The target is a NUDIX hydrolase from Bacillales.

Target sequence: MLTLIKDLPKDHIVGSVHCVPITEEGNIVLCWDEEEQLLTTVGGRLEQDENIDEALSRELIEEVGLIIEEKKIPFSAYYWESTNTYTIWYLAKTKQFQSTDFEYEKTGYVILNFKTAQQLLKKIEPKNFQRREILKQAEIVAKEQNWI

Starting minibinder sequence: GKNEILDFKKLVFRVPNPGSSEKMTLTLESEGGLIRSVIYNELSKFKAAVEERQKKYPKELESAVRFIEVLMDFFSQ

Modelled complex:
């Protein structure tokens, strides 16, 4: 079950981080997960001794070639009982897309508005209510910030 | 409808290719949005090109073909 950010325990452990990057036009970036064959938010597991900012920057570059602005808004979390860790989702504005050499396994990404993203996610994963709820929460926060 | 202008601004594929001076890239991009039928037609052309290369790299391109198929199905309406 998704967890509200305000309900995170004081000493919670972050196992993975994800971002919903949002453009000046109010469109979001989703990437194709080659292994799971689905669209998802940009992110992954923290590496050893990596902090949240380092992990987000690494994942965004690896999957999309994207640099985000420094302001990042945590908006959703998920508790993993098996590892006693959390995944945290962040909303952040895009700063720059880089067309650099892709040394990593990257397949593709899309930039689309929230409405089209929801329709496409529902088509790909009709039973995955959590991913669509994460995007719904991202849209709410984006509106609160006047980013859309 | 198939003439609908969508707020679907950009689609990018990048495919790792052993020994590669050859890169599989498709970028669909428009500031005003993309027309559904244009998206479908360009994906269809790209799929044919990717499938031809898939003969040499069947496993490496399987996921990319699946992504194209998912998008084509979505935009076929």
């Amino acid at each position: 079950m998704l967890t509200l950010i305000k309900d995170l325990p004081k000493d919670h452990i972050v196992g993975s981080v994800h971002c919903v990057p949002i453009t000046e036009e109010g469109n979001i970036v989703l990437c194709w997960d080659e292994e799971e064959q689905l669209l998802t938010t940009v992110g992954g597991r923290l590496e050893q001794d990596e902090n949240i900012d380092e992990a987000l920057s690494r994942e965004l570059i690896e999957e999309v070639g994207l640099i985000i602005e420094e302001k990042k808004i945590p908006f959703s979390a998920y508790y993993w009982e098996s590892t006693n860790t959390y995944t945290i989702w962040y909303l952040a504005k895009t700063k720059q897309f880089q067309s650099t050499d892709f040394e990593y396994e990257k397949t593709g990404y899309v930039i689309l508005n929230f409405k089209t993203a929801q329709q496409l996610l529902k088509k790909i994963e009709p039973k995955n209510f959590q991913r669509r709820e994460i995007l719904k929460q991202a849209e709410i926060v984006a509106k609160e910030q006047n980013w859309i | 409808g198939k003439n609908e202008i969508l707020d679907f601004k950009k689609l990018v594929f990048r495919v790792p290719n052993p020994g590669s001076s050859e890169k599989m890239t498709l970028t669909l991009e428009s500031e005003g949005g993309l027309i559904r039928s244009v998206i479908y037609n360009e994906l269809s052309k790209f799929k044919a090109a990717v499938e031809e290369r898939q003969k040499k790299y069947p496993k490496e391109l399987e996921s990319a073909v699946r992504f194209i198929e998912v998008l084509m199905d979505f935009f076929s309406q």

All structures and binding outcomes here are computed predictions, not measurements.

Trial 1 makes the replacements Phe13Asn + Phe74Leu, in the binder's first strand and second helix respectively. Predicted affinity is much lower than for the starting design. Phe74 lies against target Thr116, Gln119, Leu120 and Lys123, whereas leucine reaches only Gln119 and Leu120. Asn13 loses a faint contact with target Thr107 and Gly108, and the binder shifts. Either replacement could be responsible.

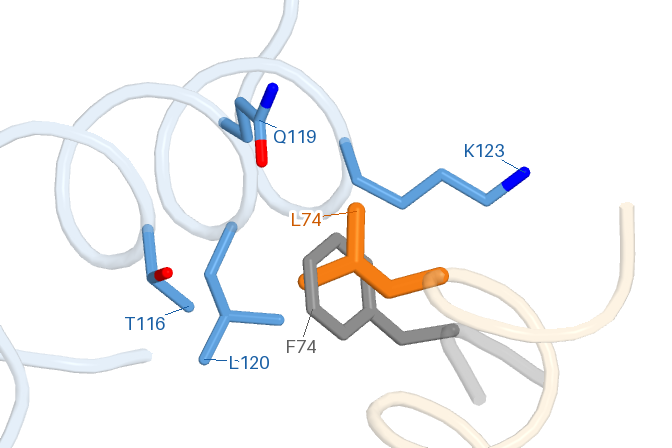
Phe74Leu beside target Thr116, Gln119, Leu120 and Lys123, with the old side chain gray, the new one orange and target residues blue. In every panel, a dashed line is a polar contact in that particular model; only those that persist from model to model count as bonds in the text.

Trial 2, Pro16Val + Ser63Phe, is computed to be unfavorable. In the binder's second helix, Ser63 hydrogen bonds to target Trp32 and the Glu34 backbone, and phenylalanine trades those bonds for packing against target Gln37. Loop position 16 only grazes the target either way, so the lost bonds are the likelier cause.

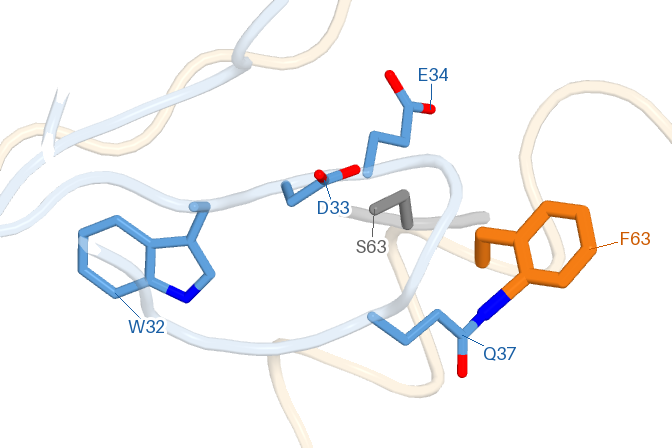
Ser63Phe with target Trp32, Asp33, Glu34 and Gln37.

With Phe13Tyr + Phe74Ile in trial 3, predicted affinity is essentially unchanged. Tyr13 settles against target Thr107, while Ile74 exchanges the ring's broad contact for target Ile124. The binder moves and loses hydrogen bonds from Ser63, so gains and losses may cancel. The starting design remains the running best.

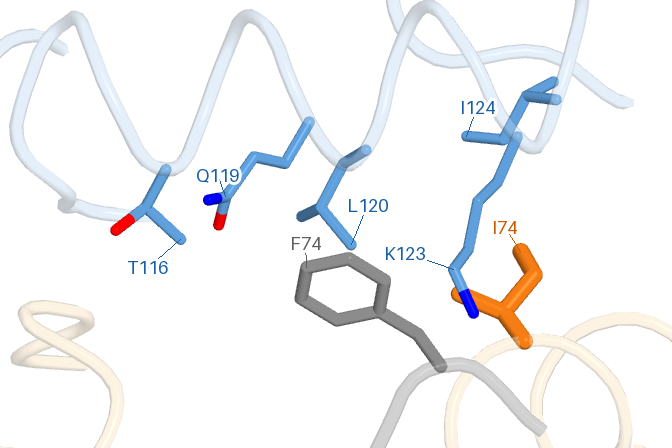
Phe74Ile among target Thr116, Gln119, Leu120, Lys123 and Ile124.

Trial 4 takes Phe74Ile alone, and predicted affinity again stays about level. In a shifted pose, isoleucine rests on target Leu120, Lys123 and Ile124. This target helix apparently accepts a nonaromatic hydrophobe, which casts suspicion on Asn13 in trial 1, although leucine need not behave like isoleucine.

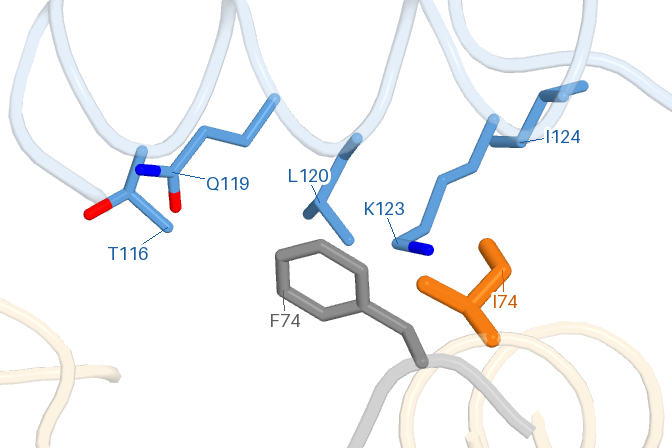
Phe74Ile alone, with target Thr116, Gln119, Leu120, Lys123 and Ile124.

Asp7Gly + Phe13Asp, in trial 5, lowers predicted affinity. Glycine removes a hydrogen bond from a binder loop to target Asn113, and Asp13 finds no stable partner. The binder's strand also loses packing against target Tyr109, Val110 and Ile111. Aspartate, like asparagine, is a poor strand former, which may contribute.

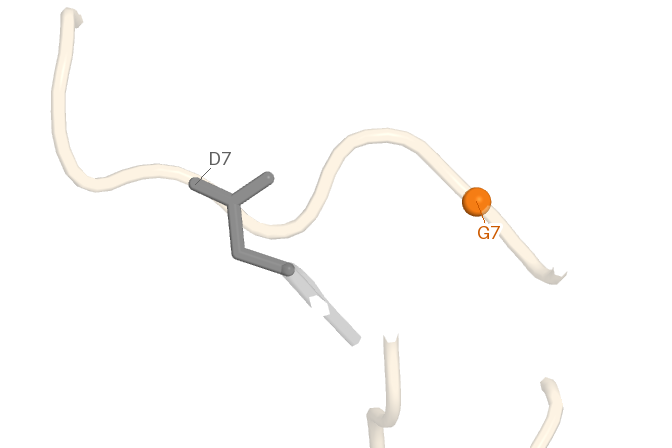
Asp7Gly, with the old binder overlaid on the new pose and no target residue near enough to draw.

Trial 6 tests Asp73Asn + Phe74Asp in the second helix, and the pair is computed to be unfavorable. Asn73 gives up the salt bridge to target Lys123. Asp74 still contacts that lysine, but places a charge against target Leu120. Both effects are plausibly costly, and this trial cannot separate them.

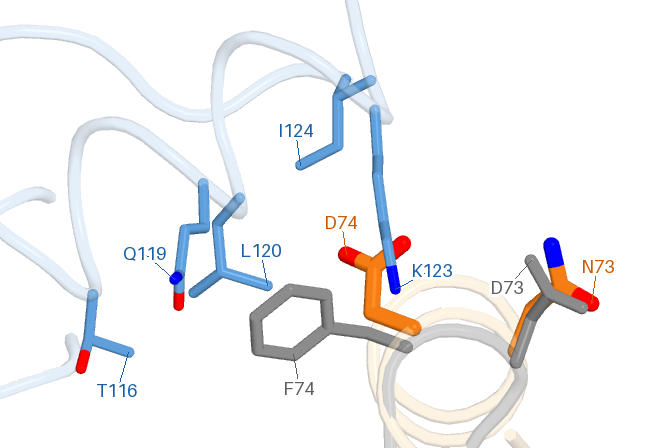
Asp73Asn + Phe74Asp facing target Thr116, Gln119, Leu120, Lys123 and Ile124.

In trial 7, Phe67Thr + Leu71Thr on the same helix gives lower predicted affinity. Phe67 spans target Trp32, Leu39 and Gly108, but threonine keeps only Trp32. Position 71 makes marginal contact before and after. Smaller, more polar side chains probably leave this hydrophobic patch underfilled.

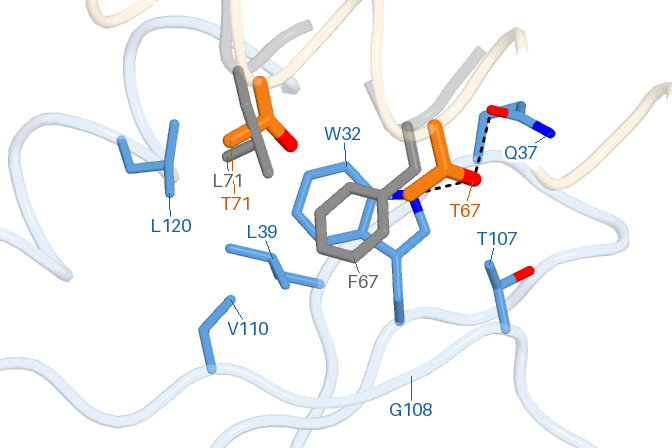
Phe67Thr + Leu71Thr near target Trp32, Leu39, Gly108 and Leu120.

Trial 8 combines Phe8Trp + Phe67Leu, and predicted affinity falls. In its loop, Trp8 keeps target Leu112 and adds Ile111, Asn113 and a hydrogen-bonded Thr116. Leu67, however, loses target Leu39 and Gly108, and binder Ser63 loses hydrogen bonds. Extra contacts in one place do not necessarily pay for losses in another.

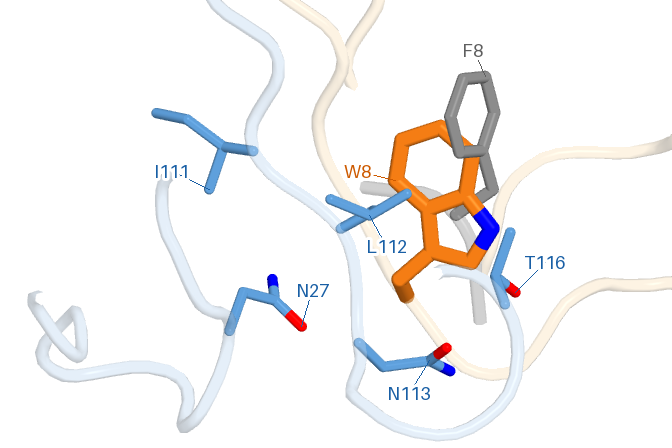
Phe8Trp with target Ile111, Leu112, Asn113 and Thr116, the old binder overlaid on the new pose.

Val70Asn + Gln77Glu, trial 9, is computed to be unfavorable. Val70 sits on the second helix against target Ile124, which asparagine only brushes. The binder's last residue has no lasting target contact in either form, so lost hydrophobic packing at position 70 is the simpler explanation.

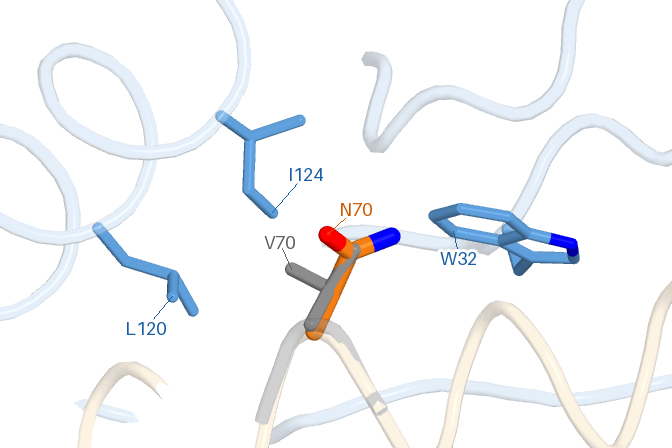
Val70Asn beside target Trp32, Leu120 and Ile124.

Trial 10 is the single replacement Phe67His, and predicted affinity is lower. Histidine stays on target Trp32 and picks up Gln37, but leaves Leu39 and Gly108, while binder Ser63 loses its hydrogen bonds. A ring alone seems insufficient here: the site appears to prefer phenylalanine's size and nonpolar character.

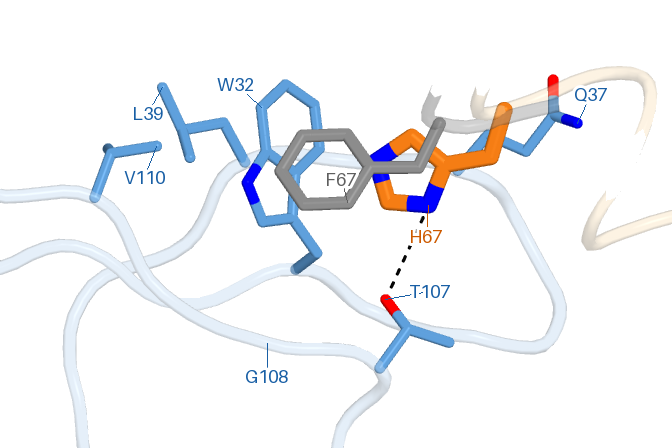
Phe67His with target Trp32, Gln37, Leu39 and Gly108.

Trial 11 is the single replacement Asp7Ser, and predicted affinity is higher. Serine preserves the loop's hydrogen bond to target Asn113 without carrying a charge. The binder repositions, bringing Phe13 and Phe67 against target Val110 and Arg14 against target Tyr109. The benefit may come from that new seating, since the local bond alone does not explain it. This design becomes the running best.

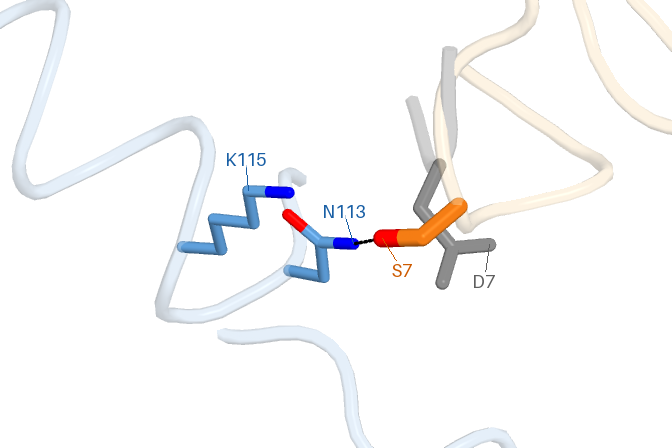
Asp7Ser near target Asn113 and Lys115, the old binder overlaid on the new pose.

Adding Pro16Asn + Asn17Tyr in trial 12 lowers predicted affinity. In the running best, Pro16 nestles against target Glu105, Lys106 and Thr107. Asn16 merely skims target Glu103 and Tyr104, and Tyr17 makes no steady contact. The strand's recently gained packing also goes, suggesting that proline's rigidity helps position this loop and strand.

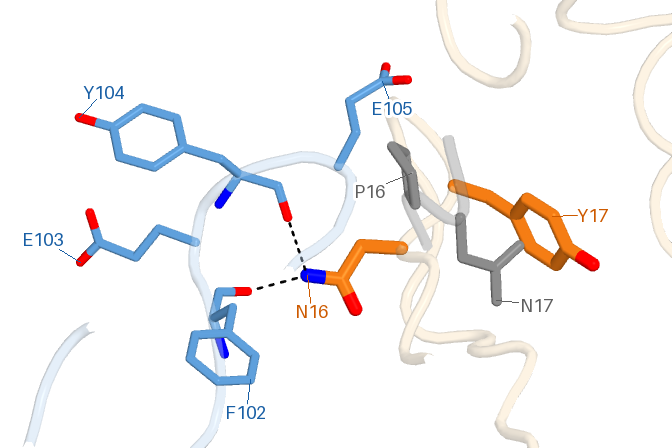
Pro16Asn + Asn17Tyr with target Phe102 through Glu105, the old binder overlaid on the new pose.

For trial 13, Ser63His is computed to be strongly unfavorable. Histidine forms a hydrogen bond to target Gln37, but abandons serine's bonds to target Trp32 and its packing against Glu34, and the pose changes. Taken with Ser63Phe, this suggests that the site has little room for a bulky side chain.

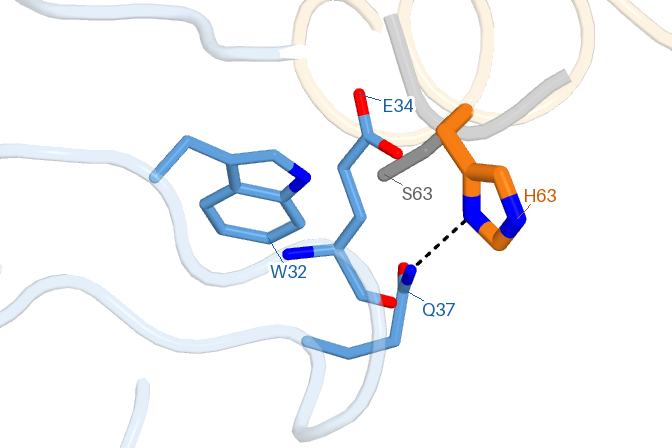
Ser63His beside target Trp32, Glu34 and Gln37.

Val70Gln in trial 14 reduces predicted affinity. Both side chains contact target Trp32 and Ile124, so the contacts do not explain the difference. One possibility, consistent with Val70Asn, is the cost of burying a polar amide between hydrophobic residues.

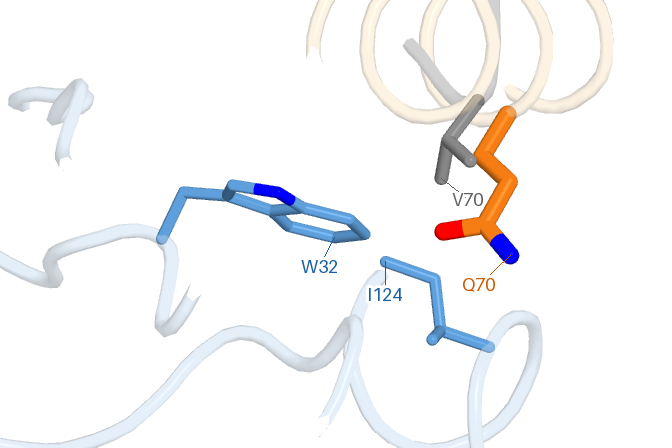
Val70Gln with target Trp32 and Ile124.

Trial 15 introduces Arg14Val + Lys23Pro, and predicted affinity is much higher. Val14 retains the strand's backbone pairing with target Tyr109 and packs against Tyr109 and Phe102, where arginine lay against Tyr109 and Phe97. In the loop, Pro23 gives up lysine's contacts with target Tyr104. Elsewhere, binder Lys10 gains a salt bridge to target Glu25, and binder Glu22 a hydrogen bond to target Ser99. Valine suits a strand and proline may stiffen the loop, but neither is tested alone. Both join Ser7 in the running best.

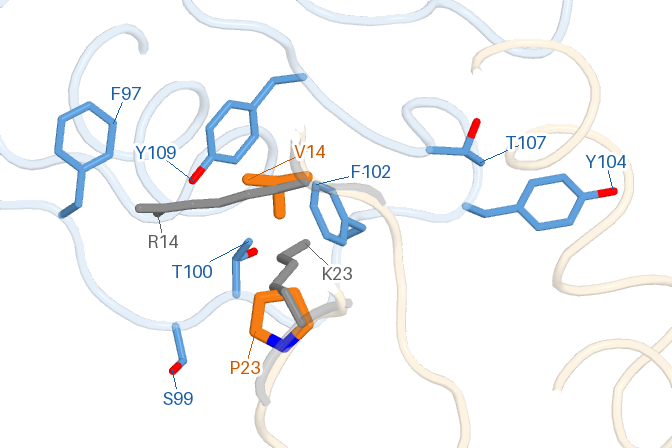
Arg14Val + Lys23Pro with target Phe97, Ser99, Phe102, Tyr104 and Tyr109.

With Phe67Ile + Leu71Trp in trial 16, predicted affinity drops sharply. Phe67 by now covers target Trp32, Leu39, Gly108, Tyr109 and Val110, and isoleucine holds none of them. Trp71 simply keeps leucine's contact with target Leu120. The binder shifts, possibly through losing the central ring, crowding by tryptophan, or both.

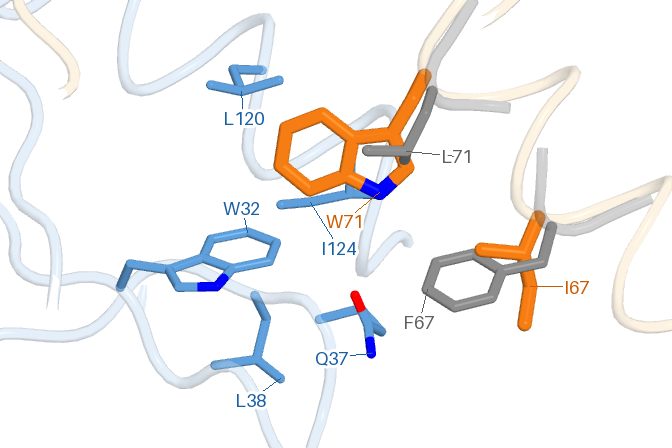
Phe67Ile + Leu71Trp near target Trp32, Gln37, Leu120 and Ile124, the old binder overlaid on the new pose.

Trial 17, Phe8Leu + Phe13Val, is computed to be favorable. Leu8 reaches target Leu112, Asn113 and Thr116 just as phenylalanine does, and the backbone of binder Ser7 gains a hydrogen bond to target Asn113. Val13 actually makes less contact with target Val110, so any benefit from it may reflect its preference for strands. Both replacements are carried forward.

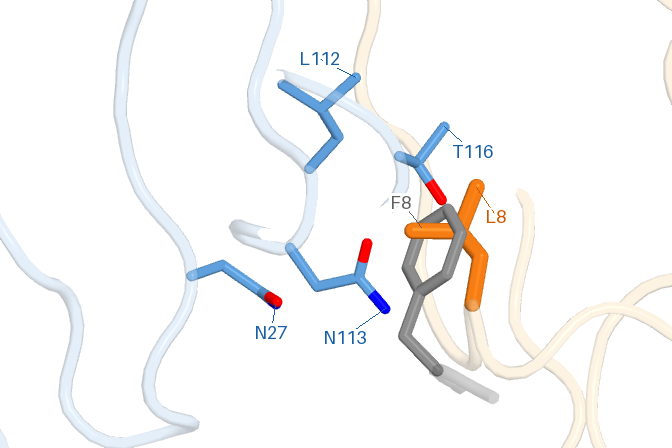
Phe8Leu with target Asn27, Leu112, Asn113 and Thr116.

In trial 18, Val15Ala + Ser21Ala makes predicted affinity much lower. Val15 in the strand lightly touches target Phe102, Thr107 and Gly108, and Ser21 in the loop grazes target Ser99. Neither alanine keeps a stable contact. Such small losses hardly explain the result, but the binder also moves, pulling Leu8 away from target Asn113 and Thr116. The original residues may support the binder's own shape.

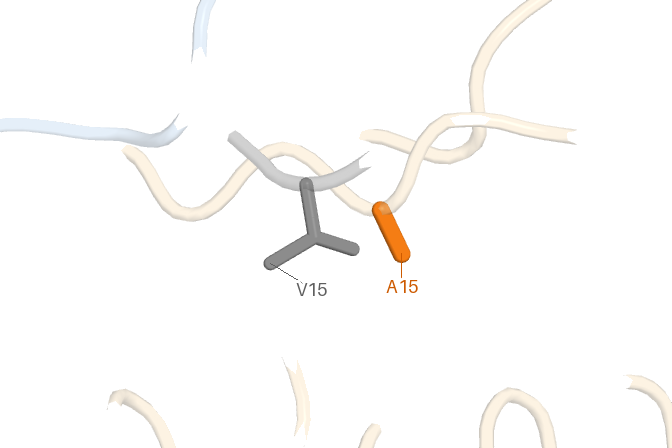
Val15Ala, with the old binder overlaid on the new pose and no target residue within drawing range.

Trial 19 tests Val12Met + Val14Ile, which leaves predicted affinity about the same. Position 12 still pairs with and packs against target Ile111, as position 14 does with target Tyr109. Backbone hydrogen bonds do not require one particular side chain, which may explain the tolerance for larger hydrophobes. Neither replacement is kept.

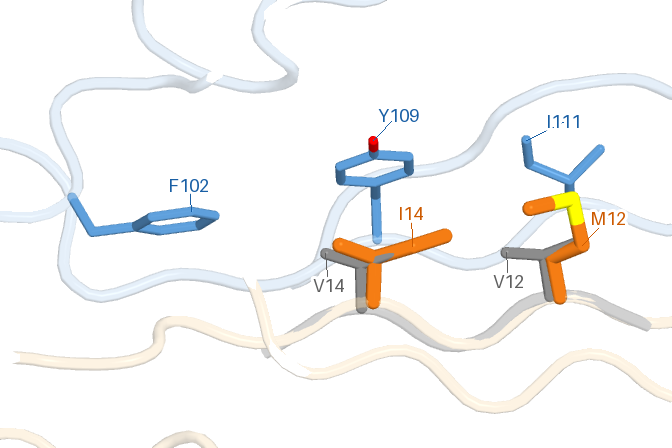
Val12Met + Val14Ile alongside target Phe102, Tyr109 and Ile111.

The best design overall is that of trial 17, carrying Asp7Ser + Phe8Leu + Phe13Val + Arg14Val + Lys23Pro. Its predicted affinity is much higher than the starting design's, and its interface is modelled with confidence.

Final sequence: GKNEILSLKKLVVVVPNPGSSEPMTLTLESEGGLIRSVIYNELSKFKAAVEERQKKYPKELESAVRFIEVLMDFFSQ

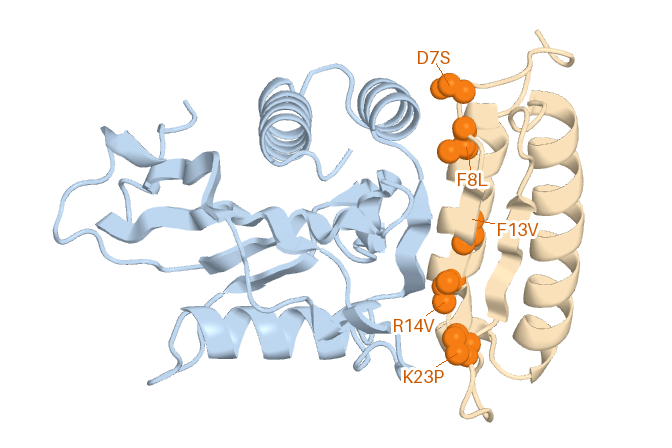
The final complex, with the target pale blue, the binder pale orange and side chains that differ from the start as orange spheres.

The predictions favor a binder that holds this target with both a strand and a helix. On the strand, positions 12 and 14 pair with target Ile111 and Tyr109 and suit hydrophobic residues, with valine sufficient at both. Around them, the favored design has a small, neutral Ser7 at target Asn113, a hydrophobic Leu8 at target Leu112, a positive Lys10 opposite target Glu25, and Pro16 against target Phe102 and Thr107.

On the helix, the predictions favor a small hydrogen-bonding serine at 63 and phenylalanine at 67, both beside target Trp32, and nonpolar valine at 70 against target Ile124. Position 74 accepts phenylalanine or isoleucine near target Leu120, while Asp73 supplies a salt bridge to target Lys123.

The clearest things to avoid are bulk at 63, smaller or more polar residues at 67, and amides at 70. Paired replacements also argue, less directly, against asparagine or aspartate at 13, aspartate at 74, removing Pro16, and trimming Val15 and Ser21 together, even though those last two scarcely meet the target.